# An antibody Fv against NADPH-dependent 7-cyano-7-deazaguanine reductase

The binder covered a lysine-rich surface built from a short stretch of strand and the neighbouring loops and helices, with several hydrophobic side chains among the charges. This surface belongs to NADPH-dependent 7-cyano-7-deazaguanine reductase from the Bacteroidota/Chlorobiota group. All structures and binding effects described here were computed, and none was measured.

Target sequence: MDLKSNIVDPYIGQTAEGKKIEFESTDSIEKGELKVFKFNSINQYIKIHTKEFIAVCPFSGLPDVAKIKIEYYPEGKVALELKSLKYYLISFKNVGIYQEEVTKRIHNDLKEILKTKKIRITSKYNVRGGLYTTCIEGKL

Starting Fv: VH: EVQLVESGGGLVQPGGSLRLSCEASEITFDDYFMNWVRQAPGKGLEWVSIILDPSLINYADSVKGRFTISRDNSKNTMYLQMNSLRAEDTAVYYCARETSNYSFEFWGQGTLVTVSS VL: QSVLTQPPSVSAAPGQKVTISCSGSSSNIGSGGVSWYQQLPGTAPKLLIYDNNKRPSGIPDRFSGSKSGTSATLGITGLQTGDEADYYCGTDEAGKNTFVFGGGTKLTVL

In silico complex, binder last:
Amino acid sequence: MDLKSNIVDPYIGQTAEGKKIEFESTDSIEKGELKVFKFNSINQYIKIHTKEFIAVCPFSGLPDVAKIKIEYYPEGKVALELKSLKYYLISFKNVGIYQEEVTKRIHNDLKEILKTKKIRITSKYNVRGGLYTTCIEGKL
Amino acid sequence: EVQLVESGGGLVQPGGSLRLSCEASEITFDDYFMNWVRQAPGKGLEWVSIILDPSLINYADSVKGRFTISRDNSKNTMYLQMNSLRAEDTAVYYCARETSNYSFEFWGQGTLVTVSS
Amino acid sequence: QSVLTQPPSVSAAPGQKVTISCSGSSSNIGSGGVSWYQQLPGTAPKLLIYDNNKRPSGIPDRFSGSKSGTSATLGITGLQTGDEADYYCGTDEAGKNTFVFGGGTKLTVL
């Protein structure tokens, strides 16, 4: 889609059922919370998942709830510190961001900090309008 | 040939500050753990600080809150900002690059810091 | 204990063998790879052994390393007068992004 300045989404900046729901920009995502520790294994498969991810749908202003799965090999000689990952994921709570962009953003941020190309993010979103969405970014 | 060159040492009074630099030639710092290790006169080696990037920085307890490590990969240079210096900080300060096996393969020649009134 | 324990000194005659011990805990030697460093008088330390028992290029095979449980050992055979130096063991501390050295061992070749 060619996004020009005159395209108007009727849900941008609007409230559901007369309530105004504000959300933050993606600049509020706390990439700086991410920490790693030294880890010397080239072959360990690491899988982390949570059922408690929340962000804000930019269309409706309502919560988007998802399960997030993070899979990687620690080729960068570091592993992800889980307390910091929790704070990073929580920083999405009030951010307006599309489901597909959430998955891409988490992949890009974690790929950079883990210094590995072998990383995959899977998000599974709760039903929206009768549809279930799974977003996958990256390869192992 | 790989070389690490420290600079910025000297004589300083207690409570003073110094900034150490470590410049690399023939190698890059990119994606390597860089460390400061010090040795007081007549004493053994003491690890001081590590940096990879902002996601991994740490310090020995003896210097936490007083020393700040940083790096500028575009200049192949690492820094150690030392504040609130004490007599026990008197040492030769070495910079060292870790290998992927967490050992110090490359060392500089050291720079002497003397903290004395 | 965060301190790795080494004997303060060892000695042996030229041509003989010596071992230098390094004792730690499960949180350092027990979980990390051990490295050994030689420091000749007036010089920077030099890596002799990494990952418990591996030698960098240029280190002769008369230097050897081993690890068992929470203890590590540096072995030097065919001692030469040029081997007179201080020797340090070192390793990471598990989960901390910190490094610890042993107190050092002075080797005298008599």

Residues are numbered sequentially along each chain, without an antibody numbering scheme. Each step was made on the reference, the best design up to that point, and compared with it.

## CDR-H2 along the target strand

In step 1, heavy-chain P54S+L56F was predicted to destabilize the complex severely. Heavy-chain Pro54 had made a backbone hydrogen bond to target Lys35, while heavy-chain Leu56 lay against target Val36 and Phe37. The variant could not be placed reliably and was dropped. Losing proline may have loosened the loop, or phenylalanine may have crowded the strand.

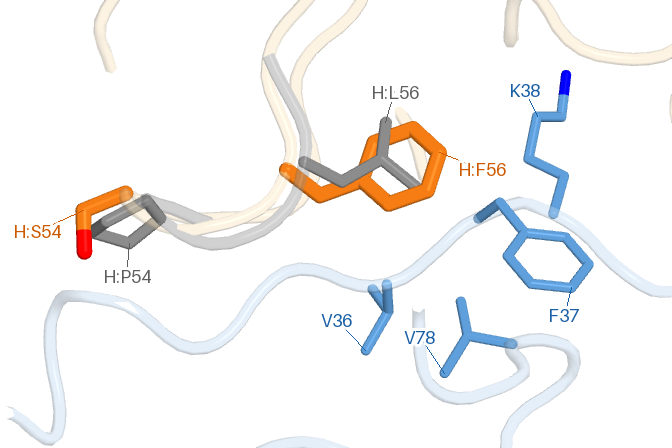
Heavy-chain P54S+L56F laid onto the earlier pose, with old side chains in gray, new ones in orange, and target Val36, Phe37, Lys38 and Val78 in blue. Dashes in these pictures mark polar contacts in a single prediction; the text counts only contacts that most of the models share.

## The CDR3 loops around target Lys38

Step 2 paired heavy-chain Y102E with light-chain N97M, and a large destabilization was predicted. Heavy-chain Tyr102 had rested on target Lys38, Phe39, Asn40 and Lys77, hydrogen bonding to the backbone of the last three. Light-chain Asn97 had bonded to the backbone of target Val36 and Lys38. No dependable pose emerged, and the pair was discarded. Glutamate lacks the ring and methionine lacks the amide, so either loss could have mattered.

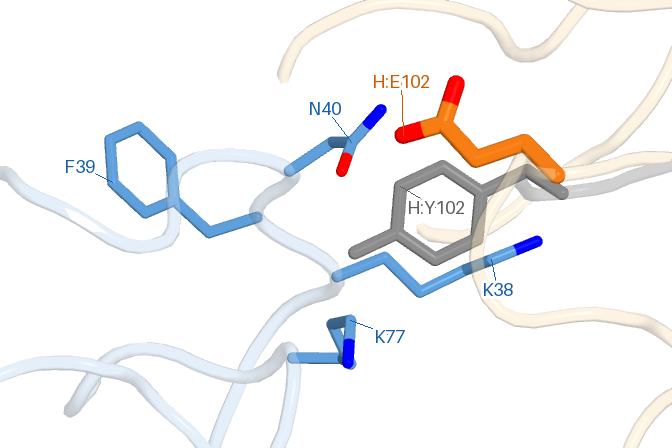
Heavy-chain Y102E overlaid on the earlier pose beside target Lys38, Phe39, Asn40 and Lys77.

Heavy-chain Y102F and light-chain E93Q, in step 3, were predicted to stabilize the complex and entered the reference. Phenylalanine kept all four packing partners without tyrosine's hydrogen bonds, suggesting that the ring mattered more than the hydroxyl. Light-chain position 93 had no persistent target contact before or after. However, light-chain Asp92 and Ala94 gained packing against target Lys38, and Ala94 added a backbone-to-backbone hydrogen bond with it. Either substitution could account for the gain.

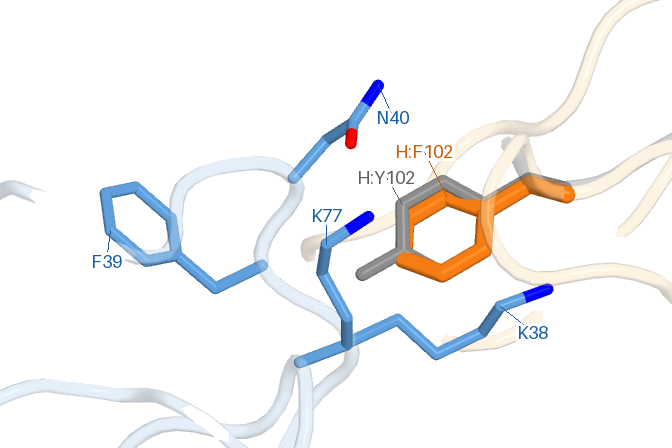
Heavy-chain Y102F with target Lys38, Phe39, Asn40 and Lys77.

## CDR-H2 between the strand and the helices

Step 4 introduced heavy-chain D30E+S55Y, which was predicted to destabilize the complex strongly. Heavy-chain Ser55 had paired its backbone with that of target Val36 and touched target Ile113, whereas heavy-chain Asp30 had no lasting contact. The much larger tyrosine may not have fitted the loop in this setting, but the pose was too uncertain to tell. Neither change was kept.

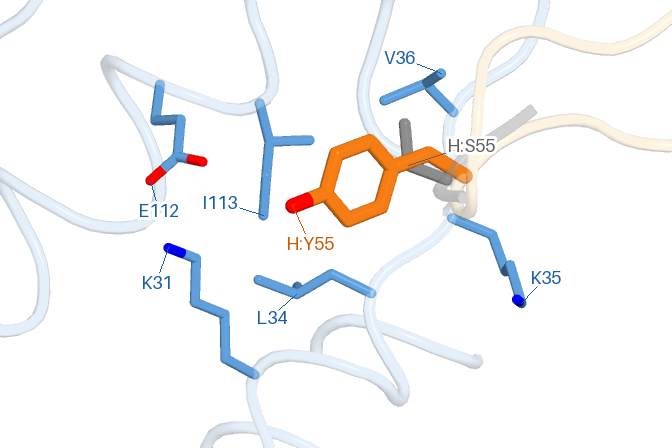
Heavy-chain S55Y near target Lys31, Leu34, Val36 and Ile113.

For heavy-chain S55Y+N101S in step 5, the prediction was also a large destabilization, and the reference stood. Heavy-chain Asn101 had not engaged the target consistently, and the variant had no trustworthy placement. The tyrosine shared with step 4 was a plausible cause, though it was not tested alone.

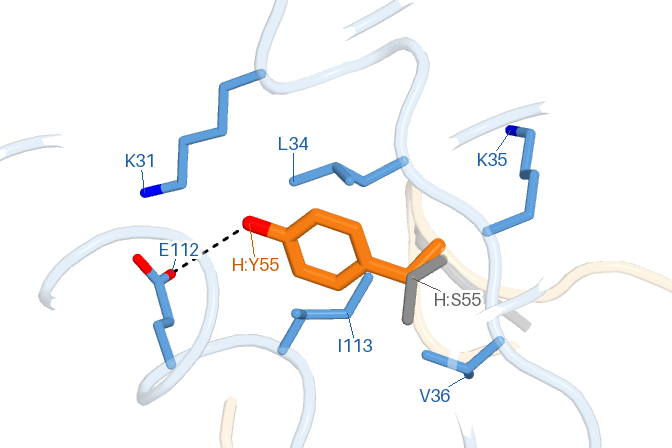
Heavy-chain S55Y alongside target Leu34, Lys35, Val36, Glu112 and Ile113.

In step 6, heavy-chain D53S+S55Y was predicted to stabilize the complex and was carried forward. Heavy-chain Tyr55 retained the backbone pairing with target Val36 and spread across target Lys31, Gly32, Leu34 and Ile113. Heavy-chain position 53 lost its salt bridge to target Lys115, while heavy-chain Asp30 gained a backbone hydrogen bond to that lysine. The bond from heavy-chain Pro54 to target Lys35 disappeared. Given steps 4 and 5, replacing Asp53 may have let the loop shift enough to seat the ring on this partly hydrophobic patch.

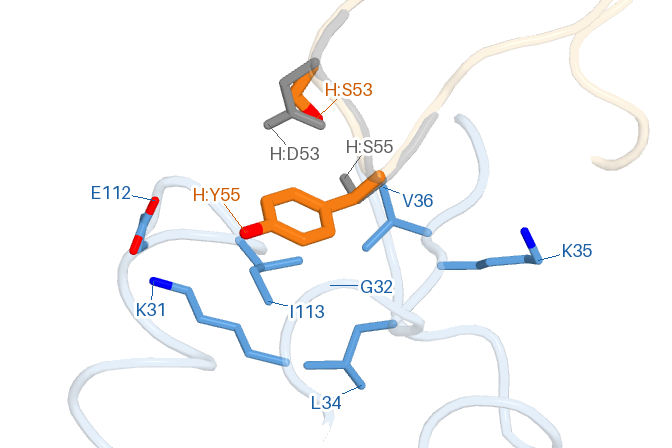
Heavy-chain D53S+S55Y with target Lys31, Gly32, Leu34, Val36 and Ile113.

Heavy-chain D30E+Y55V followed in step 7 and was predicted to destabilize the complex greatly. Valine still touched target Leu34 and Ile113, but lost Lys31, Gly32 and the backbone bond to Val36. Heavy-chain Glu30 only grazed target Lys115, where aspartate had made a backbone hydrogen bond. Both losses may have contributed, and the pair was set aside.

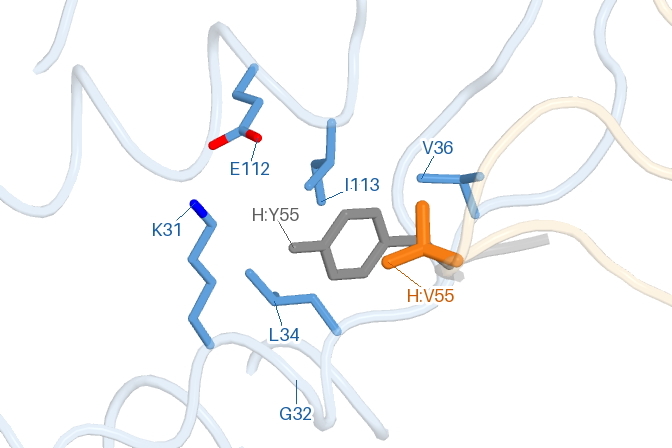
Heavy-chain Y55V facing target Lys31, Gly32, Leu34, Val36 and Ile113.

## Contacts around target Phe37, Lys38 and Lys115

Step 8, heavy-chain L52Y+F102D, was predicted to leave the complex far less stable and was not retained. Heavy-chain Leu52 had leaned on target Lys115, and heavy-chain Phe102 on target Lys38, Phe39, Asn40 and Lys77. Without a reliable pose, the new contacts were unknown. Aspartate might seem suited to nearby lysines, but it probably could not replace a ring lying against their hydrocarbon stems.

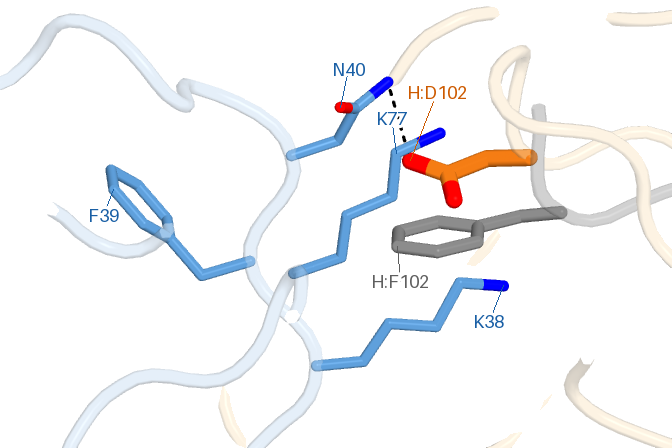
Heavy-chain F102D among target Lys38, Phe39, Asn40 and Lys77.

With heavy-chain L52I+L56K in step 9, a sharp destabilization was predicted, leaving the reference unchanged. The leucines had contacted target Lys115 and the Val36–Phe37 stretch, respectively, and the variant found no clear binding position. Lysine may have brought an unwelcome charge to a hydrophobic contact, although the altered branching of isoleucine could also have contributed.

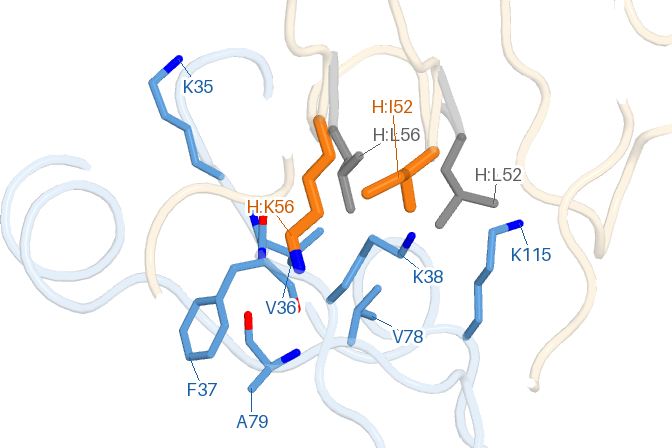
Heavy-chain L52I+L56K superimposed on the earlier pose near target Val36, Phe37, Lys38 and Lys115.

Step 10 combined heavy-chain F102D with light-chain G95V and was predicted to destabilize the complex severely. Light-chain Gly95 had only brushed target Phe37 and Lys38. This variant also lacked a credible pose and was dropped. The parallel with step 8 pointed toward loss of the heavy-chain Phe102 ring, leaving valine's effect unresolved.

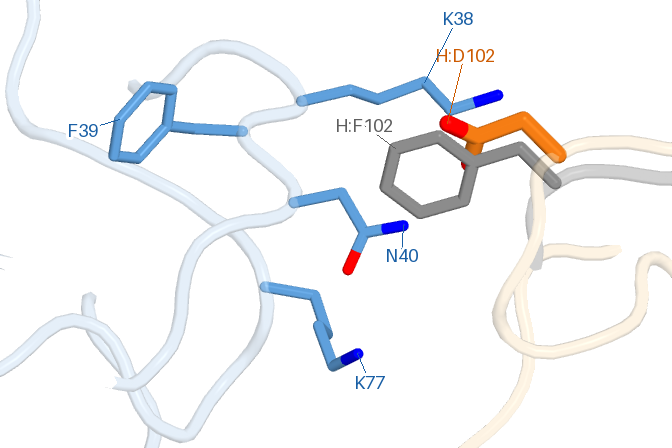
Heavy-chain F102D shown with target Lys38, Phe39, Asn40 and Lys77.

Heavy-chain T99N with light-chain G95K, in step 11, was predicted to stabilize the complex and became the reference. Light-chain Lys95 lay against target Phe37, which glycine had hardly reached, probably using its methylene groups to cover nonpolar surface. Heavy-chain position 99 made no sustained target contact in either form, but an indirect contribution remained possible.

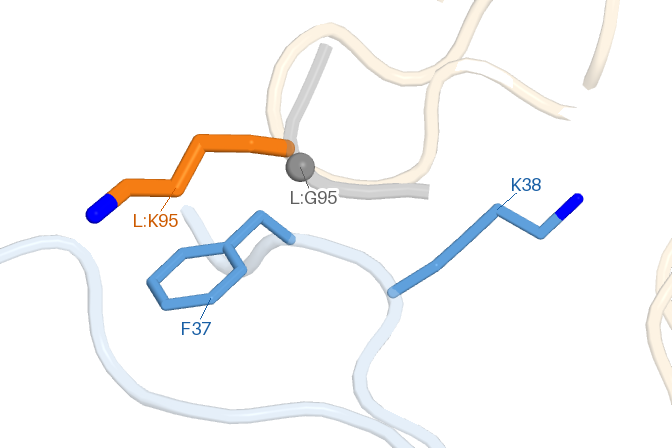
Light-chain G95K beside target Phe37 and Lys38.

## Heavy-chain contacts near target Val36 and Lys77

In step 12, heavy-chain Y55D+S100Q was predicted to destabilize the complex strongly and was discarded. Aspartate kept the contacts with target Val36 and Ile113 but lost Lys31 and Leu34, and heavy-chain Asp30 lost its bond to target Lys115. Glutamine preserved the backbone hydrogen bond that heavy-chain Ser100 by then made to target Lys77, and heavy-chain Asn101 gained a hydrogen bond to target Asn40. The reduced packing at position 55 seemed the likelier cause.

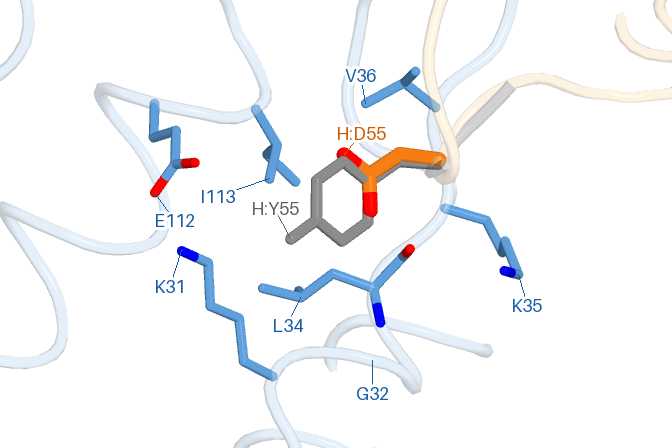
Heavy-chain Y55D near target Lys31, Leu34, Val36 and Ile113.

Step 13 restored two starting residues through heavy-chain Y55S and light-chain K95G, and was predicted to destabilize the complex. Serine kept the target Val36 and Ile113 contacts and hydrogen bonded to the target Leu34 backbone, while heavy-chain Pro54 regained its bond to target Lys35. These bonds apparently did not repay the packing lost on target Lys31, Leu34 and Phe37, so the reference stayed.

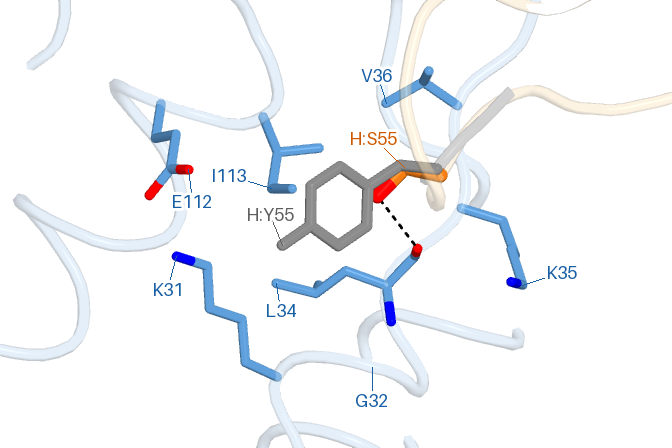
Heavy-chain Y55S with target Lys31, Leu34, Lys35, Val36 and Ile113.

Heavy-chain L56I+S100W, in step 14, brought a large predicted destabilization and was not kept. Heavy-chain Leu56 had covered target Val36 and Phe37, and heavy-chain Ser100 had bonded to target Lys77. Isoleucine's branching or tryptophan's bulk may have disturbed the fit, but no reliable pose was available to distinguish them.

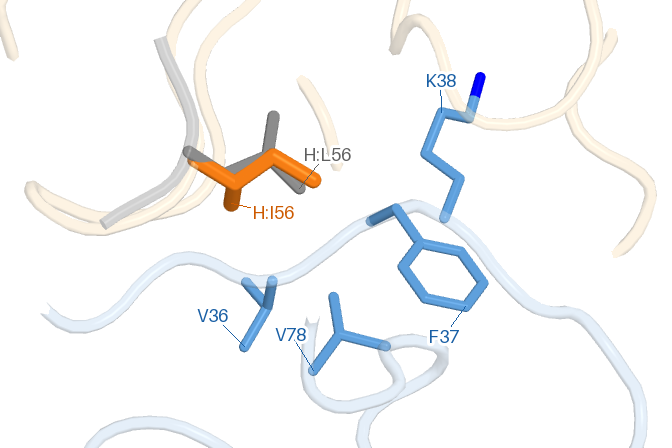
Heavy-chain L56I beside target Val36, Phe37, Lys38 and Val78.

## The whole interface

The best design was the reference from step 11, carrying heavy-chain D53S+S55Y+T99N+Y102F and light-chain E93Q+G95K. Together, these substitutions were predicted to stabilize the complex greatly relative to the start.

Final Fv: VH: EVQLVESGGGLVQPGGSLRLSCEASEITFDDYFMNWVRQAPGKGLEWVSIILSPYLINYADSVKGRFTISRDNSKNTMYLQMNSLRAEDTAVYYCARENSNFSFEFWGQGTLVTVSS VL: QSVLTQPPSVSAAPGQKVTISCSGSSSNIGSGGVSWYQQLPGTAPKLLIYDNNKRPSGIPDRFSGSKSGTSATLGITGLQTGDEADYYCGTDQAKKNTFVFGGGTKLTVL

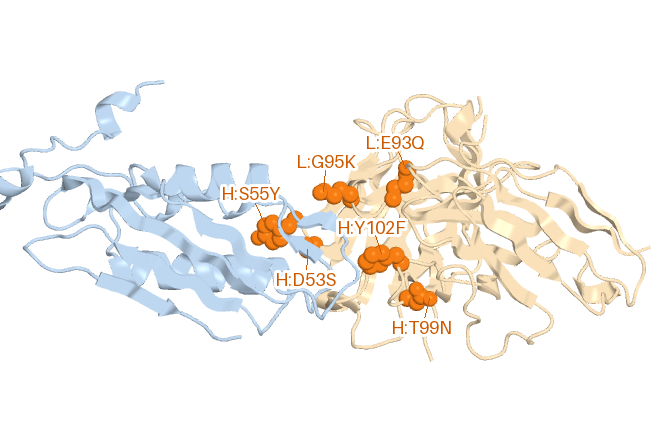
The final complex, with the target in pale blue, the binder in pale orange, and side chains that differ from the start as orange spheres.

The predictions favored backbone hydrogen bonds to target Val36 and Lys38, flanked by broad packing. Target Lys38 was central, forming a salt bridge with heavy-chain Glu98 and contacting heavy-chain Phe33, Ile50 and Phe102 and light-chain Ala94 and Asn97. The preferred heavy chain had phenylalanine at 102, leucines at 52 and 56, and tyrosine at 55 accompanied by serine at 53. The preferred light chain had a long lysine at 95 against target Phe37 and asparagine at 97 for backbone bonding.

Because substitutions came in pairs, these individual preferences remain inferences. The predictions argued against acidic residues at heavy-chain 55 or 102 despite the nearby lysines, against shrinking heavy-chain Tyr55 once it was seated, and against aromatic, charged or beta-branched replacements for heavy-chain Leu56.